# Reshaping a nanobody against a DUF721 domain-containing protein

We start with a 120-residue nanobody sitting against a helix and neighbouring strands of its target, a DUF721 domain-containing protein from Wenzhouxiangellaceae. All the structures and effects we discuss come from a prediction model, and real binding may differ.

Target sequence: MEDKPERNLEQVASADRRLQKLIEAGRLFDRLDRLVQPTLPEPARGHIRVACIEGRCLVLAAGSPAWASRARLLADSVLETVNRQLPEPLEQTRVIVVESMAR

Starting nanobody: QVQLQESGGGLVQPGGSLRLSCAASGLIYGVSAMSWYRQAPGKERELVATTLSYDGFTQYADSVKGRFTISRDNAKNTVSLQMNSLKPEDTAVYYCNLLNLVRGSIFNYWGQGTQVTVSS

In silico complex, binder last:
């Protein structure tokens, strides 16, 4: 029988640099997404989002293949917006399709 | 939903090497940490190695530093653990773990485990 996983996980998580870094990164990505949305053409808002950063690459999520094509066209503008908020600039973008994405 | 599939476990002599692999299926959206844990009989599960998708951060248990190397392919959502200079004390079930942060929610996924046995 396992120990109560939630308590053990929380104890490990409070001392765990891994979880702390994950939470800090997620807060950053949420903030960047909120900054990007008003810079998009109004029809694209919510259909193209900042998903995360991987190394020096900004990852954008698009709600369909059609929105992914538009995201690629907007990628340089989005990257510029994001880079104004970072101490070191990102160098590339990558677009993923997330068909279940809302807003 | 995400599913994790481990592979690469087996029986090996002391001083030998094994390479574990873990493939995540399903959509990983947002930032994630992929990790290897292990659990020997009668012991608590312990973190062996971890890496983040965001910045390449890695962390190792002291007992495996210099012998084990974690690597990750973000495009394929696959993590590997190269285990060199294996010792009998490394004998355990090794579990792949994915911790995924999506819009303020944390999702925690575990694989089924793969047995590593180091015995002469």
């Amino acid at each position: 029988m396992e120990d109560k996983p939630e308590r053990n996980l929380e104890q490990v998580a409070s001392a765990d640099r891994r979880l702390q870094k994950l939470i800090e990164a997620g807060r950053l990505f949420d903030r960047l997404d909120r900054l990007v949305q008003p810079t998009l053409p109004e029809p694209a808002r919510g259909h193209i989002r900042v998903a995360c950063i991987e190394g020096r690459c900004l990852v954008l999520a698009a709600g369909s293949p059609a929105w992914a094509s538009r995201a690629r066209l907007l990628a340089d503008s989005v990257l510029e917006t994001v880079n104004r908020q970072l101490p070191e600039p990102l160098e590339q973008t990558r677009v993923i399709v997330v068909e279940s994405m809302a807003r | 939903q995400v599913q994790l599939q481990e592979s690469g476990g087996g029986l090996v002599q002391p001083g030998g090497s094994l390479r574990l692999s873990c493939a995540a299926s399903g959509l990983i959206y947002g930032v994630s940490a992929m990790s290897w844990y292990r659990q020997a009989p009668g012991k608590e599960r312990e973190l062996v190695a971890t890496t983040l998708s965001y910045d390449g951060f890695t962390q190792y248990a002291d007992s495996v530093k210099g012998r084990f190397t974690i690597s990750r392919d973000n495009a394929k959502n696959t993590v590997s653990l190269q285990m060199n200079s294996l010792k009998p004390e490394d004998t355990a079930v090794y579990y792949c773990n994915l911790l995924n942060l999506v819009r303020g929610s944390i999702f925690n996924y575990w694989g089924q485990g793969t047995q590593v046995t180091v015995s002469s």

Numbering runs sequentially along each chain, without an antibody scheme. Residues belong to the nanobody unless I assign them to the target.

On the helix, A33 and T50 lie against target R18, while S35, Y37 and N97 hydrogen-bond to it. V31, L99 and L101 gather around target L22. L52 and F57 meet target K21, which forms a salt bridge with D55. Y54 reaches target A25, F29 and I53 and makes a backbone hydrogen bond with target G55. L27 and Y29 rest on the strands.

We compare each candidate with the reference, the best design so far.

## N97V/L101I

Our first candidate, N97V/L101I, is predicted to impair binding severely. In CDR3, N97 hydrogen-bonds to target R18 and L101 covers target L22 and I23. Valine cannot make that side-chain bond, and isoleucine branches closer to the backbone. Either could matter, but the model cannot place this candidate reliably.

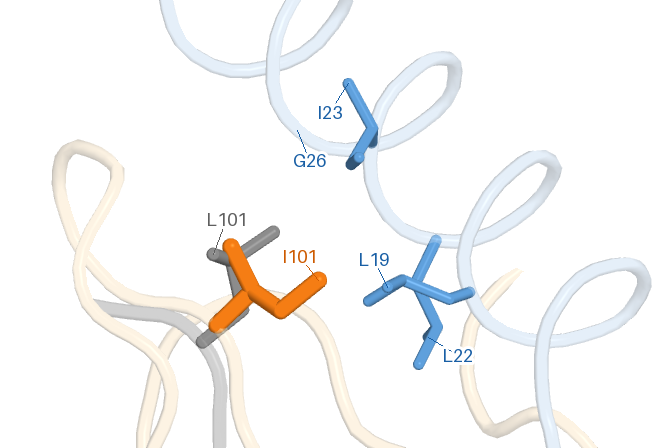
L101I beside target L19, L22, I23 and G26, with the old side chain gray, the new one orange and target residues blue. In every panel, a dashed line is a polar contact in that particular model; the text counts only contacts that most of the models share.

## S35K/S53Y/L99N

For S35K/S53Y/L99N, the predicted effect is strongly negative, and no dependable complex emerges. Lysine puts a positive charge where S35 bonds to the positive target R18. Tyrosine adds bulk where S53 skims target I53 through G55, and asparagine replaces a greasy contact with target L22. All three are plausible liabilities.

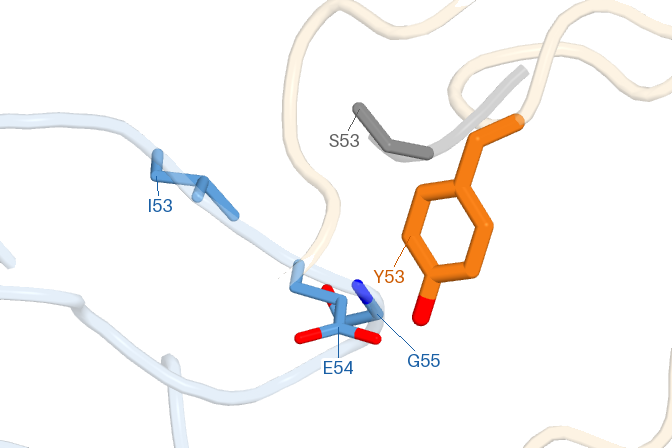
S53Y with target I53, E54 and G55.

## V31L/A33Y/S53R

V31L/A33Y/S53R comes out far behind in the prediction. All three side chains grow: one against target L22, A25 and F29, one against target R18, and one at the strand edge. Crowding is a reasonable guess, although the placement is too uncertain to locate a clash.

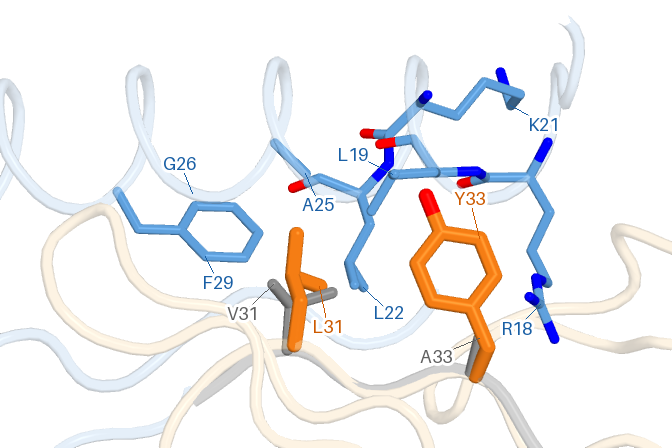
V31L and A33Y, laid onto the reference pose, near target R18, L22, A25 and F29.

## Y29A/F57W

Y29A/F57W is predicted to improve binding. In CDR1, alanine gives up the tyrosine's packing against target A51 and A61 and only grazes the strands. In CDR2, tryptophan keeps the contacts with target R17 and K21 and adds target R18. Y54 also reaches target L28, while the D55 salt bridge disappears.

A broad indole ring suits the long, positively tipped side chains of arginine and lysine, though we cannot divide the credit between the mutations. Both carry forward into the new reference.

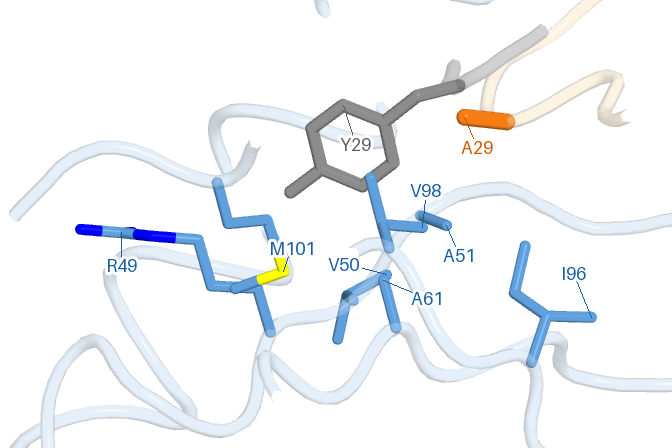
Y29A near target A51, A61, I96 and V98.

## Y54F/L99W/G104N

With Y54F/L99W/G104N, the modelled interface deteriorates. Phenylalanine keeps the backbone bond to target G55, but trades target L28 and I53 for L22. Position 99 leaves target R18 for E6, V12 and L19, and N104 makes only glancing contact.

The D55 salt bridge returns and CDR3 gains contacts, but L27, L52 and N97 each lose an interaction. Those losses may outweigh the gains.

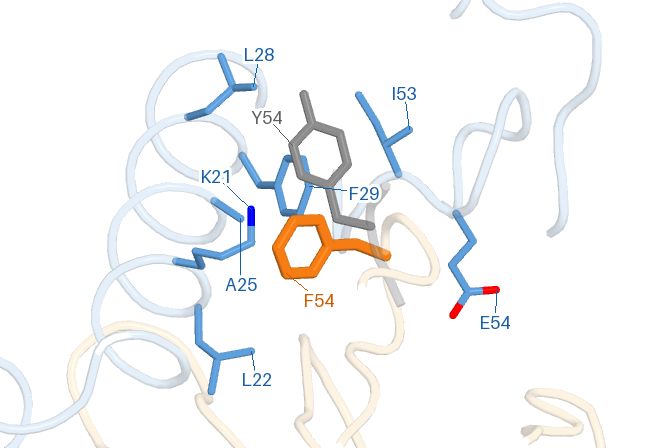
Y54F among target L22, A25, L28, F29 and I53.

## V31P

V31P leaves predicted binding essentially unchanged. Proline touches target L22 and F29 just as valine does, suggesting that either compact, nonpolar side chain serves at this CDR1 position. The reference keeps its valine.

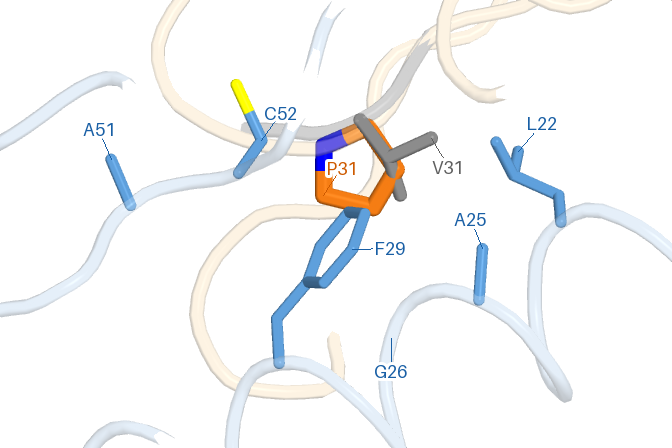
V31P beside target L22, A25 and F29.

## N97A/L99Y/S105E

N97A/L99Y/S105E is predicted to weaken binding drastically, leaving no trustworthy arrangement to inspect. Alanine removes the hydrogen bond from N97 to target R18, and tyrosine enlarges L99, which lies against that same arginine. S105 has no steady contact to lose. Disturbing the surroundings of the arginine is one possible explanation.

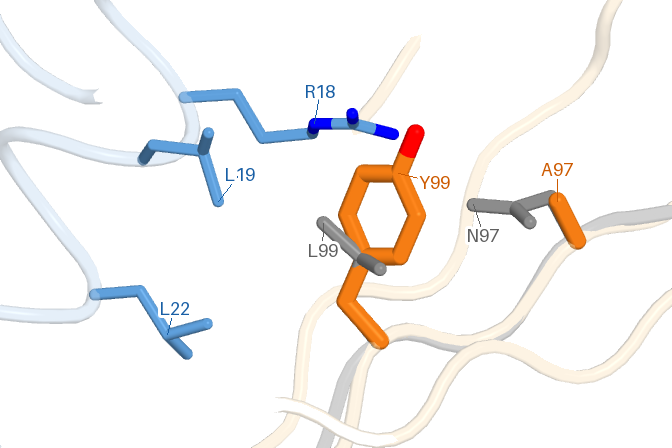
N97A and L99Y, laid onto the reference pose, with target R18, L19 and L22.

## V31T/L101F/S105P

The predicted effect of V31T/L101F/S105P is sharply negative. Yet T31 keeps target L22 and F29 and adds A25, while F101 keeps target L22 and adds G26. R103 even gains a salt bridge with target D30. Position 105 stays clear of the target.

Further away, L27 loses target V98 and Y54 loses its backbone bond to target G55. I would suspect this loosening along the strands, although we cannot assign it to one mutation.

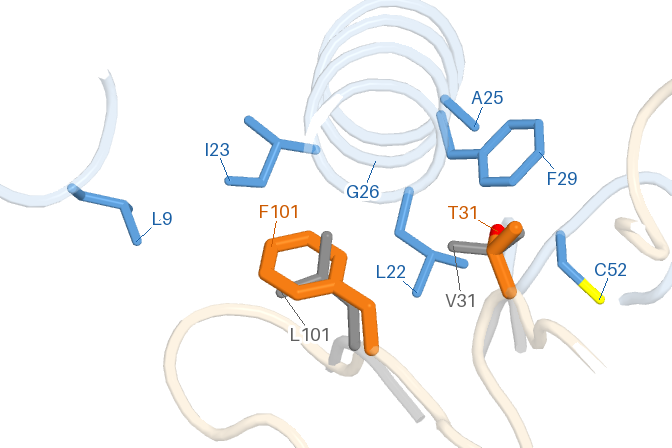
V31T and L101F near target L22, A25, G26 and F29.

## W57L

On its own, W57L is predicted to impair binding greatly. Tryptophan spans target R17, R18 and K21, and with leucine the model no longer settles on a convincing complex. Leucine is hydrophobic too, so the position probably needs a large, flat aromatic face against these positive side chains.

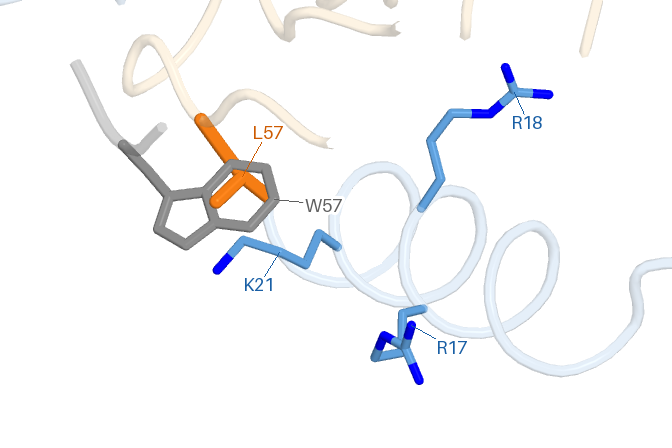
W57L facing target R17, R18 and K21.

## S53N/W57L/F107G

S53N/W57L/F107G also falls far behind in the prediction, again without a reliable placement. S53 only brushes the target, and F107 has no steady contact. Since removing the ring at 57 is already so costly alone, we learn little about the other two mutations.

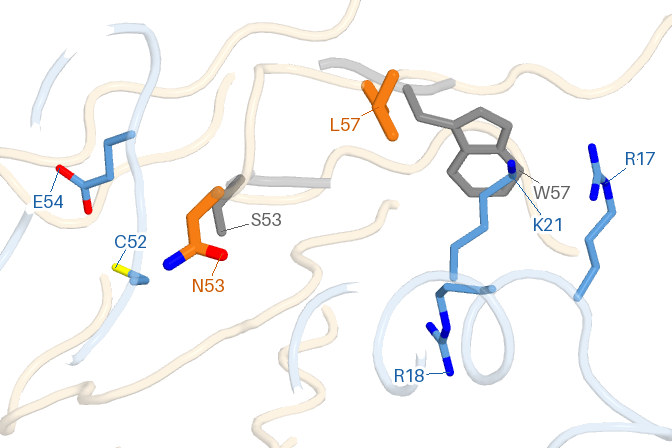
S53N and W57L with target R17, R18, K21, C52 and E54.

## A29F/Y54H

For A29F/Y54H, the predicted effect is negative. Phenylalanine restores substantial contact with the strand region, at target R49, A51 and A61. Histidine retains target A25, F29 and the backbone bond, but loses target L28 and I53.

As in the Y54F candidate, the D55 salt bridge returns while L52 loses target L22 and N97 loses its hydrogen bond. Tyrosine may span this junction of helix and strand best, though neither replacement is tested alone.

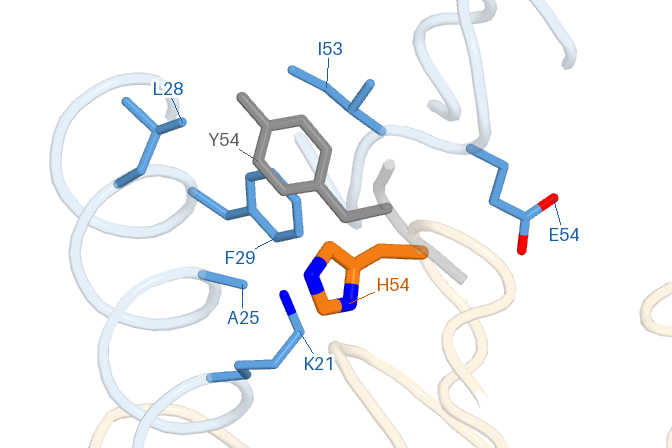
Y54H near target A25, L28, F29 and I53.

## A29G/L99H/L101Y

A29G/L99H/L101Y comes out about level in the prediction. The nanobody shifts, G29 just grazes target V98, and position 99 moves from target R18 to L19. Y101 extends beyond target L22 to I23, G26, R27 and D30, hydrogen-bonding to the aspartate. I106 gains contacts too.

Meanwhile, L52 loses target L22, and Y54 loses target L28 and I53. Gains in CDR3 seem to offset losses in CDR2, and the reference stays.

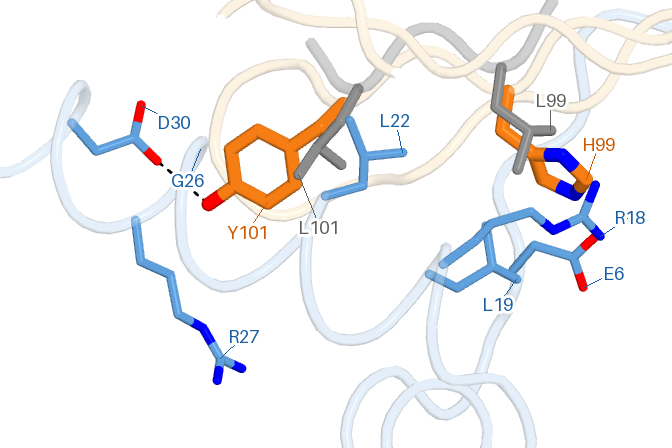
L99H and L101Y with target R18, L19, L22, R27 and D30.

## G30R/S53T/I106L

G30R/S53T/I106L is predicted to weaken binding substantially, and its position on the target is unresolved. G30 and S53 both skim the strands, where larger residues may not fit. Leucine also reshapes the side chain that I106 presents to target L9 and L19. We cannot separate these possibilities.

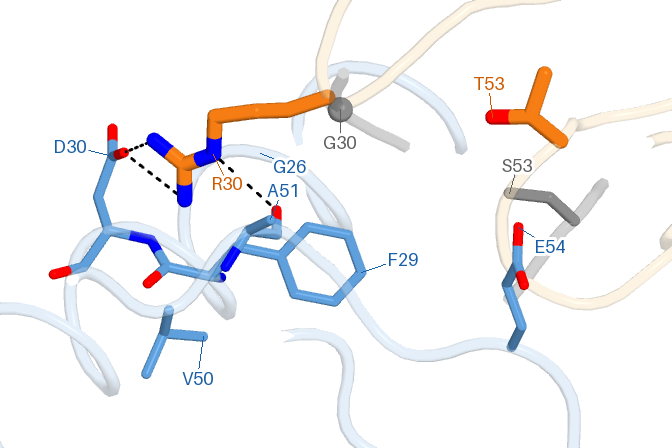
G30R and S53T near target F29, D30, A51 and E54.

## A33L

With A33L, the modelled interface improves greatly. Alanine in CDR1 touches target R18, whereas leucine reaches both R18 and L22. I106 now meets target L22 as well. Leucine probably fills spare space between the arginine's hydrocarbon stem and the target leucine, with a flexible shape that the earlier tyrosine lacks.

Notice that N97 loses its hydrogen bond and L99 its packing against target R18, so neither interaction looks indispensable. This candidate becomes the reference.

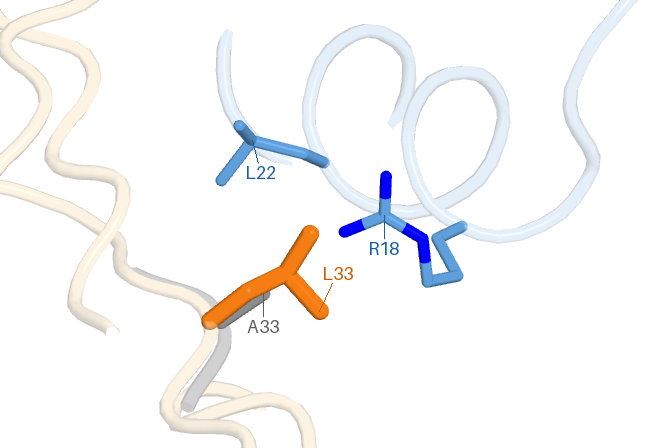
A33L with target R18 and L22.

## V31P/S32T/N100L

V31P/S32T/N100L is predicted to strengthen binding. P31 holds target L22 and F29 but gives up A25. T32, like the serine, only brushes target L22, and position 100 remains without steady contact.

The gains are elsewhere: L33 reaches target L19, and I106 reaches target L9. The mutations may settle the loops, but their own contacts do not explain the result, and V31P alone is neutral in the earlier background. All three carry forward.

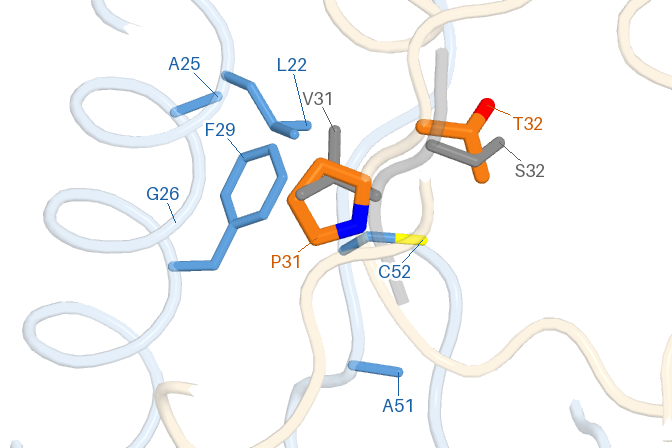
V31P and S32T near target L22, A25 and F29.

## L33P/G104L/N108T

L33P/G104L/N108T comes out well behind in the prediction, by a large margin. Proline keeps only faint contact with target R18 and L19, where leucine fits against both and L22. The nanobody shifts. L104 gains broad contact, including a backbone bond to target L9, and T108 hydrogen-bonds to target R7.

G30 and S35 also gain hydrogen bonds, but L27 loses target V98, L52 loses target L22, and Y54 loses its backbone bond. The new interactions apparently cannot replace the central fit.

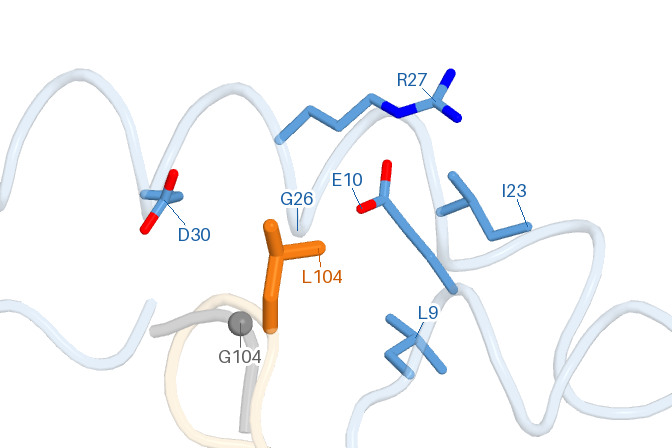
G104L, with the old nanobody laid onto the new pose, near target L9, E10, G26, R27 and D30.

## L99W/S105Y/N108K

Under L99W/S105Y/N108K, the modelled interface deteriorates. Tryptophan presses against target R18, L19 and L22, which leucine only grazes. Y105 makes no steady contact, and K108 loses a faint touch on target M1 and E2.

S53 gains a backbone bond to target G55, but L33 loses target L19 and I106 loses target L9. The bulky ring may be displacing useful neighbours.

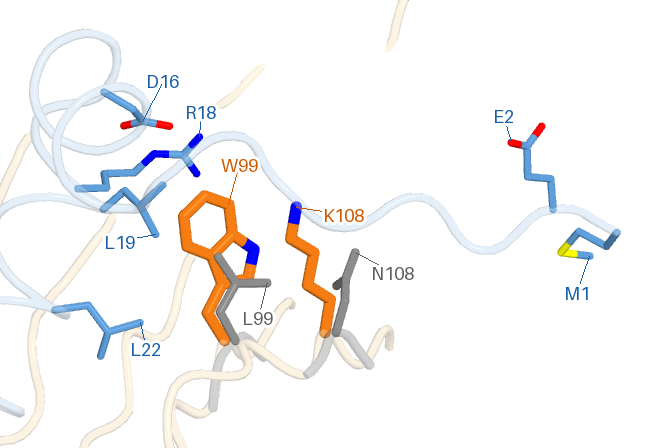
L99W and N108K with target M1, E2, R18, L19 and L22.

## L52Y/S53T/L101V

The predicted effect of L52Y/S53T/L101V is heavily negative, with no credible complex to examine. Tyrosine enlarges L52, which lies against target K21 and L22, while valine shortens L101, another partner of target L22. Threonine adds a branch beside the strand edge. Any of these could spoil the fit.

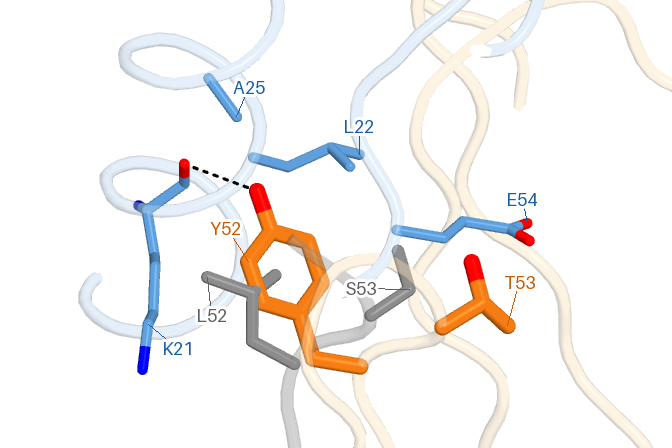
L52Y and S53T near target K21, L22, A25 and E54.

## The resulting design

The best design overall carries Y29A/V31P/S32T/A33L/F57W/N100L. It comes out far ahead of the start in the prediction, and its interface is modelled with confidence.

Final nanobody: QVQLQESGGGLVQPGGSLRLSCAASGLIAGPTLMSWYRQAPGKERELVATTLSYDGWTQYADSVKGRFTISRDNAKNTVSLQMNSLKPEDTAVYYCNLLLLVRGSIFNYWGQGTQVTVSS

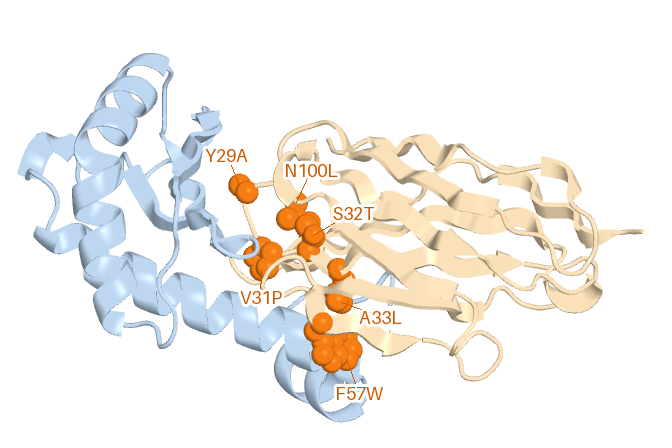
The whole final complex, with the target pale blue, the nanobody pale orange and side chains that differ from the start as orange spheres.

## What this target wants

The predictions favor hydrophobic packing around target R18 and L22. The clearest evidence, from single mutations, supports leucine at 33 to span them and a large aromatic at 57, here tryptophan, across target R17, R18 and K21. L47 and T50 also flank the target's R18, while L52, L101, I106 and a compact proline or valine at 31 surround its L22.

Toward the strands, they favor tyrosine at 54, with its backbone bond to target G55, and L27 against target V98. Position 29 can be small.

The predictions argue against leucine at 57 and, less directly, against proline or tyrosine at 33 and tryptophan at 99. Every candidate that enlarges S53 fares very poorly, although each carries other mutations. Finally, they do not reward extra salt bridges or CDR3 contacts that come at the expense of the central packing or the hold on the strands.